# Designing a minibinder against thymidylate kinase

A phenylalanine on one helix of thymidylate kinase offers its ring to a binder, in a site that also includes charged side chains and a glycine-rich loop. The binder here is a helical protein of 94 residues. All structures and binding effects below are computed predictions, not laboratory measurements.

Target sequence: MSVSIQTNAPSAQTSTASSTLPESNASQTTTAPIVGRFISFEGTEGVGKTTAIEQLCLQLEKNGIQYLRTREPGGSPFAERLRDILLDPATEIEDDTELLLLFAARCDHMQQVILPALQRGTWVVCDRFTDSTIAYQGFGRGHGDKAILTKIETLIEQFVIQLPELTLWLDLPVAEGMARANKRSAADRFEQQAMAFFTWVHTGFSQLASSHPERIQRIDASGSTDEVSARIWQAVVDRFDVE

Starting binder: MSESRDELSEFIEALRELLQKAMRRTSDSEGAEPRRKMLDHMLESLQELRRRLENGGEDDDEEIEAELQKLIRKLFRFMFRVDDFDFLSALFRV

Modelled complex:
Amino acid sequence: MSVSIQTNAPSAQTSTASSTLPESNASQTTTAPIVGRFISFEGTEGVGKTTAIEQLCLQLEKNGIQYLRTREPGGSPFAERLRDILLDPATEIEDDTELLLLFAARCDHMQQVILPALQRGTWVVCDRFTDSTIAYQGFGRGHGDKAILTKIETLIEQFVIQLPELTLWLDLPVAEGMARANKRSAADRFEQQAMAFFTWVHTGFSQLASSHPERIQRIDASGSTDEVSARIWQAVVDRFDVE
Amino acid sequence: MSESRDELSEFIEALRELLQKAMRRTSDSEGAEPRRKMLDHMLESLQELRRRLENGGEDDDEEIEAELQKLIRKLFRFMFRVDDFDFLSALFRV
């Protein structure tokens, strides 16, 4: 990887009166620290998130932007251990315990990895964050139950110091992702259960995007890798005035 | 609820076949280890449920159904974790 020194908000000019970095010209000069941008990717399984993240990272490199690629749950040494527990088939835990473990991992990931990178001016590209917990635990498992959603929002408010400045929701129609199954096969029953689960998750992401248009940008994930990557790059350029 | 034992047996076998296909598509890399462990666990559990269905009386069918649904919920818990595995594509052959 070719590492460029230039950040999104370099301090180059001494005459600038304001040091507001995200919306300022990249060549300002005051005493304000240069901070990185925090971007998250969200979407259901199979939308091409890994490829989309790789392509964004290549564009950041081309534009001389330092970045850190990470993911949740995980991302720090301790959070990776919690990920191992969550992914262990032998783990038998209640929904509340699972939620608390996810937020414990997230808290450590924020403190050990994400915040230090942002404070150094390094961008963070995070594969899943709080919106995944709302969509999967709140809607996929909880079917949008208000008590469950309130619990998650309280944990976000109390333990998540900073949300992403831009969340790229890769949206692929559930029907397109779910094959044209033969209704007579025994597998049709499992397909129906999977369809219901993914429909709830999609509802969660859709409601999040409707509620937070200033942060969450829907990206049509249909089409070629190049088409999706171009949509993503345009969203980043528009949000952060990247050249 | 005691539906046809044949329907329950057919469902367990169809799900086993889908998960075996997904296992064959899962790489041997360390990054794919959690998926391999979950799929292996699911396959072992489904084989045990099939054994109980074949050897038990109809009184066991509701318990077998409940345990099957618990396994499916556990699988869905991990679905957002397939960075290198297109689970939807493996399930539905698209």

In the starting model, binder F11, L15 and L75 gather around that phenylalanine, target F190. Every substitution is in the binder, and each trial is compared with the current lead, the best design so far.

## Trial 1: R77T/F80H/S89R/V94N

Problem: Could R77T/F80H/S89R/V94N give the binder a tighter predicted hold on the target?

Solution: Yes, a tighter hold is predicted. Binder H80 keeps the phenylalanine's contacts with target R128 and Y136 and adds a hydrogen bond to target E45, so a polar ring may suit this partly charged spot. T77 trades a salt bridge with target E98 for a hydrogen bond to target R141. Binder position 89 stays off the interface, and N94 lets go of target A179. No single substitution can take the credit, and all four enter the current lead.

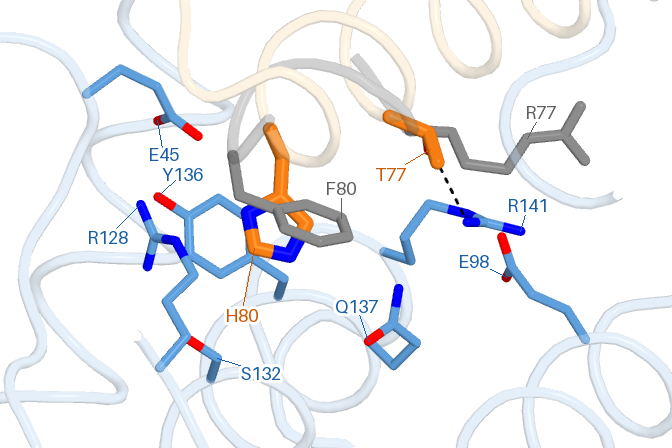
F80H and R77T near target E45, E98, R128, Y136 and R141, with old side chains gray, new ones orange and target residues blue. Throughout, dashed lines are the polar contacts of just the one model drawn; the description keeps to bonds found in a majority of the models.

## Trial 2: E65L/F78P

Problem: What is the predicted binding consequence of E65L/F78P?

Solution: Decline, and a large one. The model cannot place this binder reliably, so its new contacts are unknown. In the current lead, E65 pairs with target R189 and F78 rests against target L87. Leucine cannot form that salt bridge, and proline probably distorts the binder's third helix. Both are discarded.

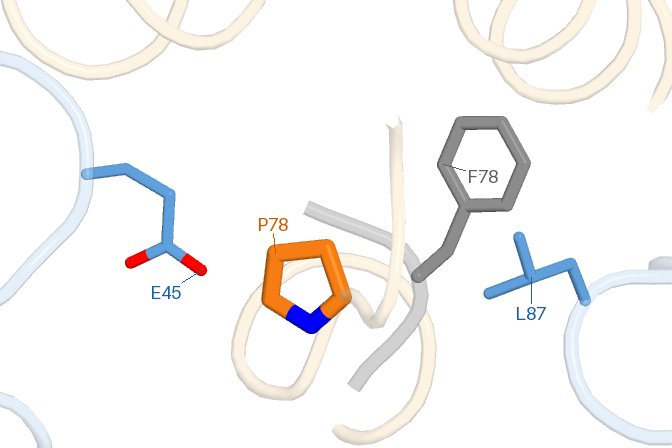
F78P with target E45 and L87.

## Trial 3: M79A/H80Y

Problem: Is M79A/H80Y a predicted improvement over the current lead?

Solution: No, it is on par. Shortening binder M79 removes its contact with target F198. Y80 stays against target Y136, leaves R128, and hydrogen-bonds to Q137 and, through backbone, to E45. Gains and losses may cancel, and the current lead stands.

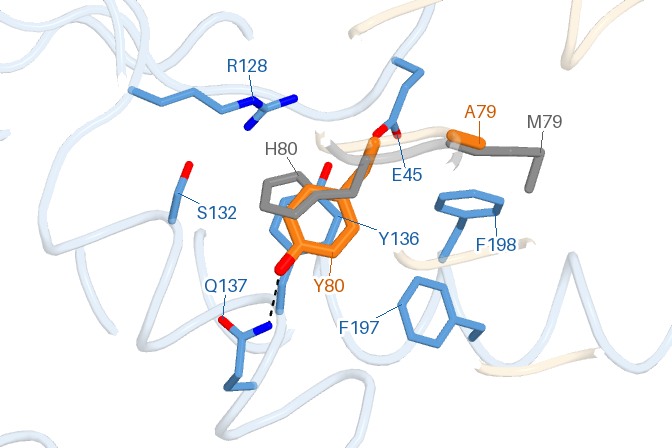
H80Y and M79A among target E45, R128, Y136, Q137 and F198.

## Trial 4: F11D/F78T

Problem: Is F11D/F78T expected to strengthen the binder's hold?

Solution: No, predicted binding gets much weaker. Binder F11 lies against target A186, R189 and F190, whereas D11 only forms a salt bridge with R189, and binder E65 loses its own bridge to that arginine. T78 no longer reaches target L87. The new charge pair apparently cannot repay so much lost nonpolar contact. Neither substitution is kept.

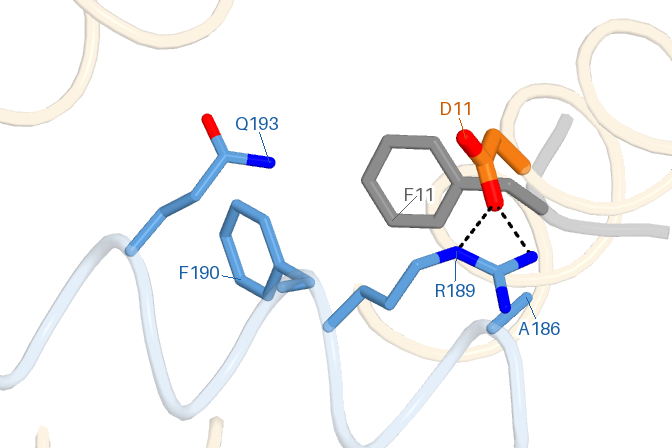
F11D beside target A186, R189 and F190.

## Trial 5: F11W/E65R/K70E/R81D

Problem: In the predictions, does F11W/E65R/K70E/R81D tend to improve or spoil binding?

Solution: It spoils it badly, leaving no dependable model of the complex. The old contacts suggest repulsion: binder E65 pairs with target R189 and binder R81 with target E98, and both charges are reversed. Tryptophan might also crowd target F190, while K70 has no regular partner to lose. The blame cannot be divided, and all four are dropped.

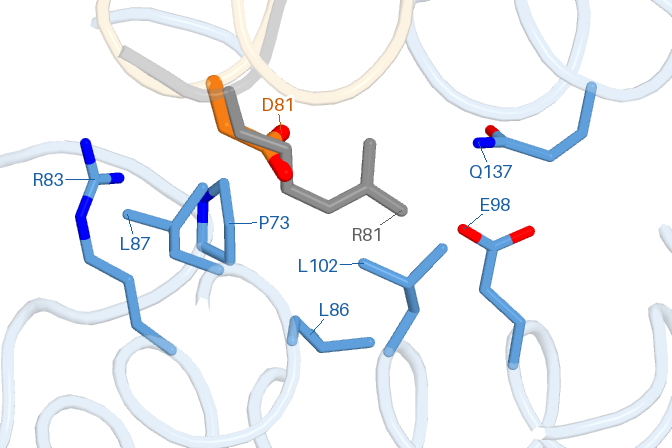
R81D amid target P73, R83, L87, E98 and L102.

## Trial 6: K70R/L88I

Problem: Could K70R/L88I tighten the modelled hold on the target?

Solution: No, the predicted hold stays similar. Binder position 70 makes no lasting contact with either side chain. L88 only grazes target E45 and F198, and I88 settles against E45. These conservative substitutions alter little, and the current lead remains.

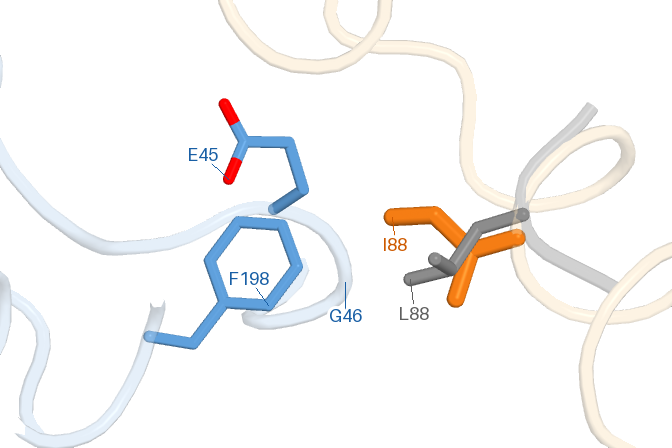
L88I near target E45, G46 and F198.

## Trial 7: T77R/R81L

Problem: What is T77R/R81L predicted to do for binding?

Solution: Improvement. Binder L81 gives up the arginine's salt bridge with target E98 and its contact with L102. It keeps target P73, L87 and a backbone hydrogen bond to R83, and it adds L86. This largely nonpolar pocket plausibly suits leucine. Meanwhile, the restored R77 leaves target R141 and lies against E98, so an arginine still attends that acid. The pair is carried forward, its shares of the gain unresolved.

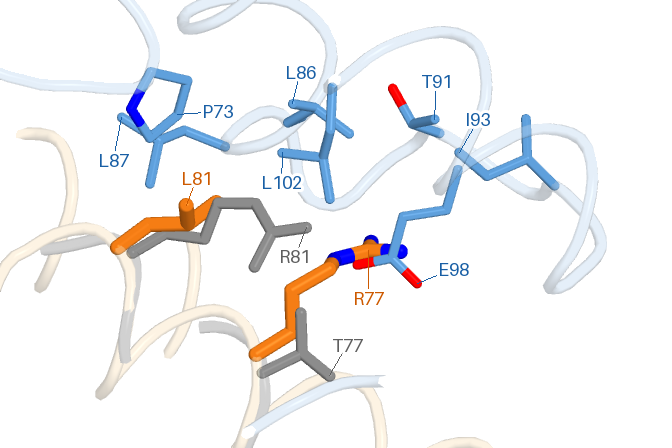
R81L and T77R with target P73, L86, L87, E98 and L102.

## Trial 8: Q69E/F76N/R77I/F85V

Problem: Does Q69E/F76N/R77I/F85V improve on the current lead's predicted binding?

Solution: No, it is a long step backward. Binder F76 spans target F190, A194 and F197. The smaller, polar N76 touches F197 and F198 but leaves F190 and A194. E69 loses the hydrogen bond to target Q193, I77 moves from target E98 to F197, and V85 merely brushes target G46. Removing a ring from a hydrophobic patch is one likely cost among several. None is retained.

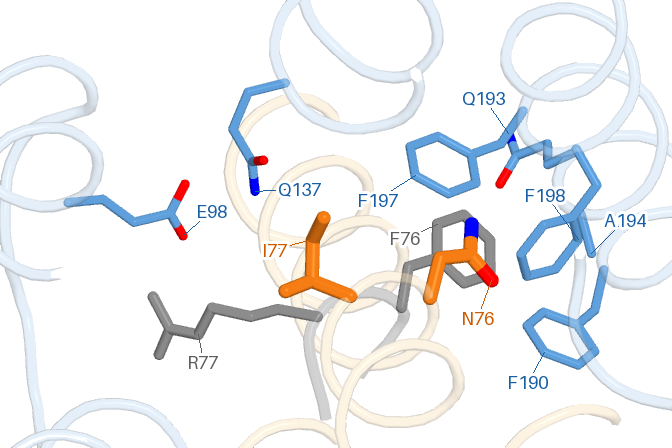
F76N and R77I near target E98, F190, A194, F197 and F198.

## Trial 9: F78L/F85D

Problem: Does F78L/F85D strengthen how the binder holds the target in the model?

Solution: Yes, it strengthens predicted binding. Binder L78 keeps target L87 and also reaches P89. Where F85 simply leans on target G46, D85 hydrogen-bonds to that residue's backbone and touches G48. Glycine-rich loops often present backbone NH groups that welcome a carboxylate, which may explain the fit. Binder R77 also gains a hydrogen bond to the backbone of target L86. Either substitution could be responsible, and both join the current lead.

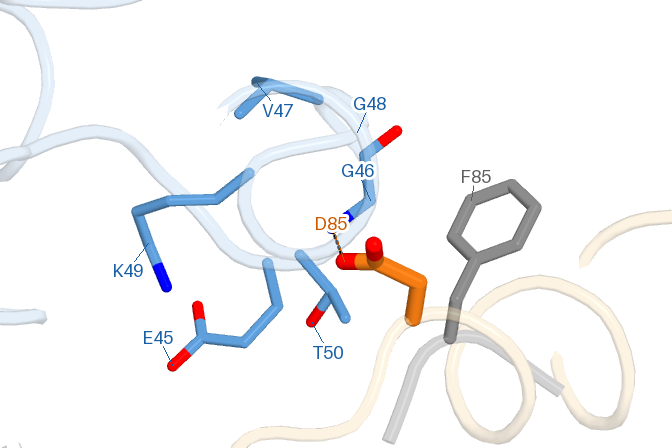
F85D at the target stretch from E45 to T50, including G46 and G48.

## Trial 10: L68S/R93S

Problem: Would L68S/R93S be expected to help or harm binding?

Solution: It seems to do neither. Neither binder position holds the target, before or after. Elsewhere, binder I72 meets target F190 and binder D85 hydrogen-bonds to target T50, with no clear predicted benefit. The current lead is unchanged.

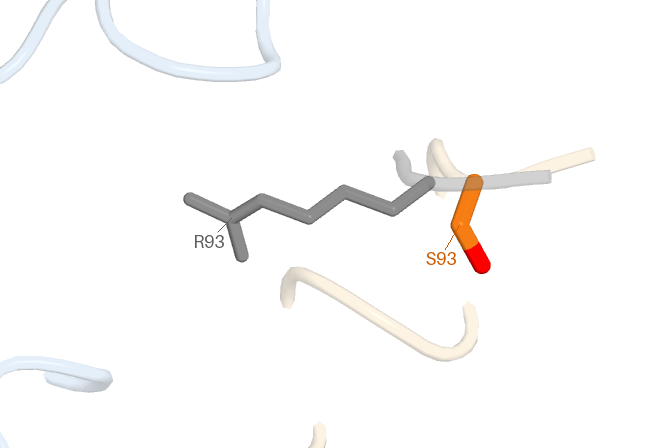
R93S, with no target residue near enough to draw.

## Trial 11: E7D/L68S

Problem: Could E7D/L68S give a tighter computed hold?

Solution: No, the computed hold is much the same. Again both binder positions lack regular target partners, and the same I72 and D85 contacts appear. L68S is common to both trials and may cause those shifts indirectly. Neither substitution is adopted.

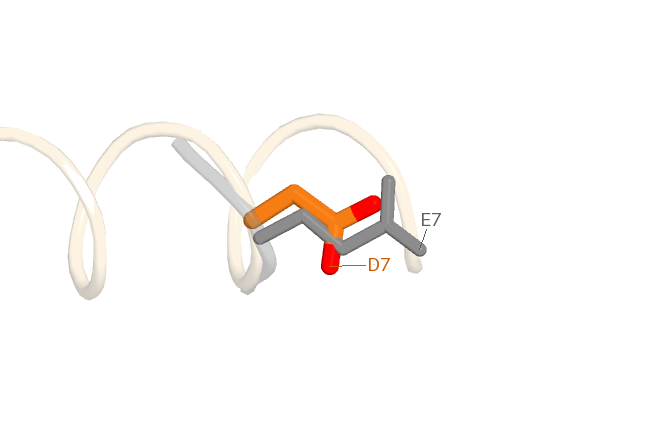
E7D, too far from the target for any of its residues to appear.

## Trial 12: F11L/P34H

Problem: What verdict describes the predicted effect of F11L/P34H?

Solution: Decline. Binder L11 still touches target R189 and F190, and H34 reaches target L87, which the proline does not. Elsewhere, binder Q69 loses its hydrogen bond to target Q193, and binder R73 pairs with target D95 but nears the like-charged R141. These mixed changes do not clearly explain the result, though leucine may cover F190 less well than a ring does. Both are set aside.

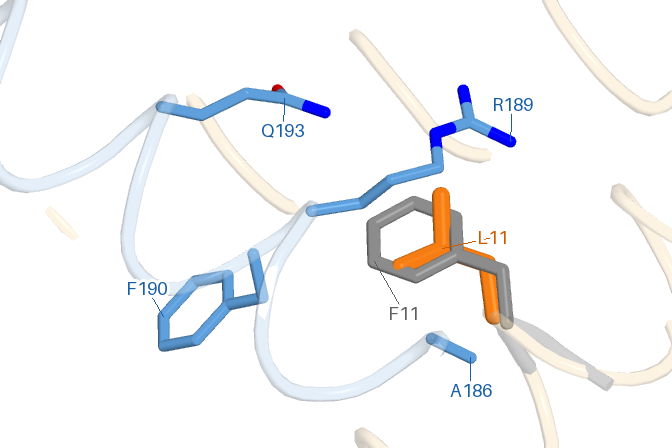
F11L next to target A186, R189, F190 and Q193.

## Trial 13: Q69E/I72T/L75A/R77L

Problem: Is Q69E/I72T/L75A/R77L predicted to outdo the current lead?

Solution: No, it falls far behind. Binder A75 loses the leucine's contact with target F190, although T72 now touches that ring, and E69 no longer hydrogen-bonds to target Q193. L77 abandons target L86 and E98 for Y136, R141 and F197. Binder K74 also loses its links to target P89 and E92, suggesting that the third helix sits differently. The current lead stays.

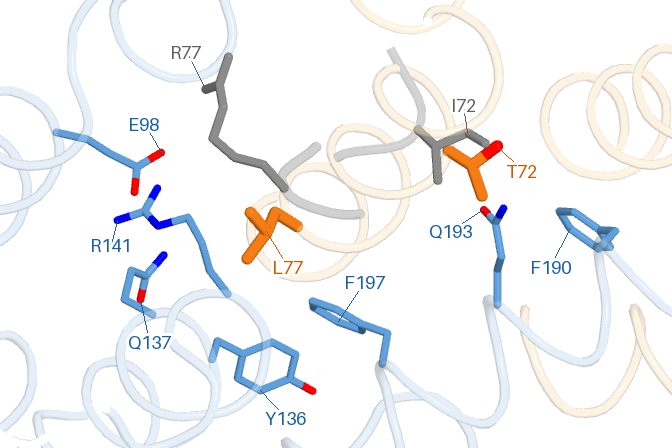
R77L and I72T among target E98, Y136, R141, F190 and F197.

## Trial 14: M38E/F76L

Problem: Is M38E/F76L computed to strengthen binding?

Solution: No, predicted binding gets far weaker. Binder L76 keeps target F190, A194 and F197, exchanging Q193 for F198. E38 presses a charge against nonpolar target L87 and P89, where the methionine only skims P89. Binder L78 loses target L87, and binder R77 loses target E98. The misplaced charge, the missing ring or both could be at fault, and neither substitution is kept.

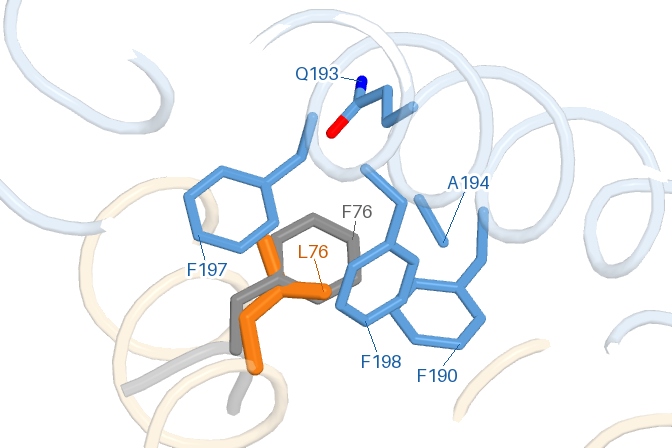
F76L against target F190, Q193, A194, F197 and F198.

## Trial 15: F76D/D83Y

Problem: Do the predictions have F76D/D83Y improving or spoiling binding?

Solution: Spoiling it, by a wide margin. Binder D76 leaves the hydrophobic patch for a salt bridge with target R141. Binder D83, despite lying near the acidic target E45 and D127, bridges to target K49 and R128, whereas Y83 only rests against target R71. Two anchors appear to go at once, and both substitutions are rejected.

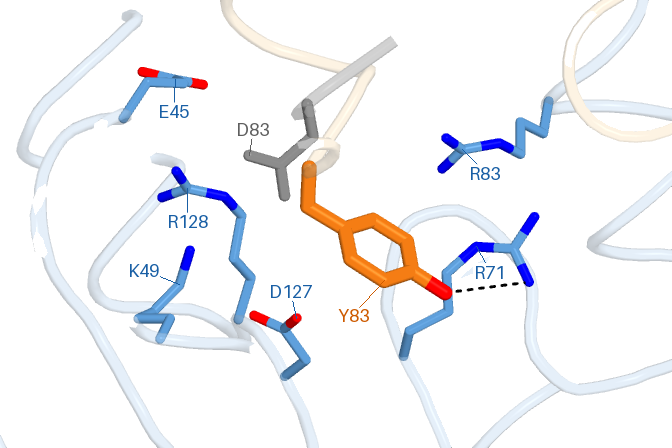
D83Y near target E45, K49, R71, D127 and R128.

## The final design

The best design comes from trial 9. It carries F78L/F80H/R81L/F85D/S89R/V94N, with position 77 back at arginine. Its modelled interface is confident, and it is predicted to bind far better than the starting design.

Final binder: MSESRDELSEFIEALRELLQKAMRRTSDSEGAEPRRKMLDHMLESLQELRRRLENGGEDDDEEIEAELQKLIRKLFRLMHLVDDDDFLRALFRN

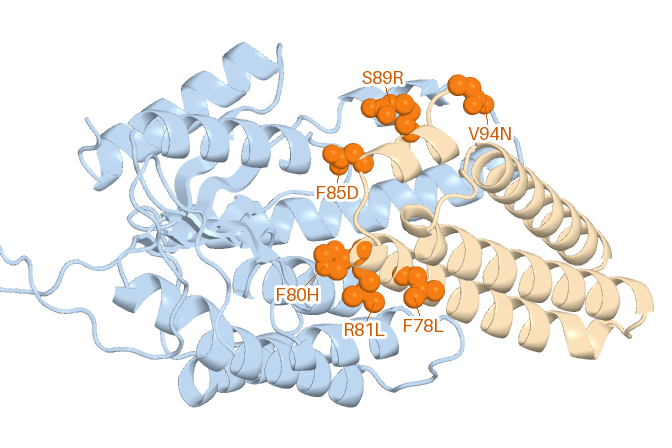
The whole final complex, with the target pale blue, the binder pale orange and side chains that differ from the start as orange spheres.

## What this target wants

The predictions favor hydrophobic cover for target F190, supplied by binder F11, L15, L18, L75, F76 and F92. Keep phenylalanine at 11 and 76: every variant replacing either fares worse, though always alongside other substitutions. Across the site, the favored design sets leucines at binder 78 and 81 against target P73, L86, L87 and P89.

Around the target's glycine-rich loop, the predictions favor polar side chains: binder H80 for target E45, binder D83 for target K49 and R128, and binder D85 for the backbone of target G46. At the edges, binder E65, Q69, K74 and R77 meet target R189, Q193, E92 and E98, respectively.

The predictions argue against proline within the third helix, reversed charges at salt bridges, and acids or small side chains on the hydrophobic patches. Substitutions at binder positions away from the target, such as 7, 68 and 93, bring little predicted change.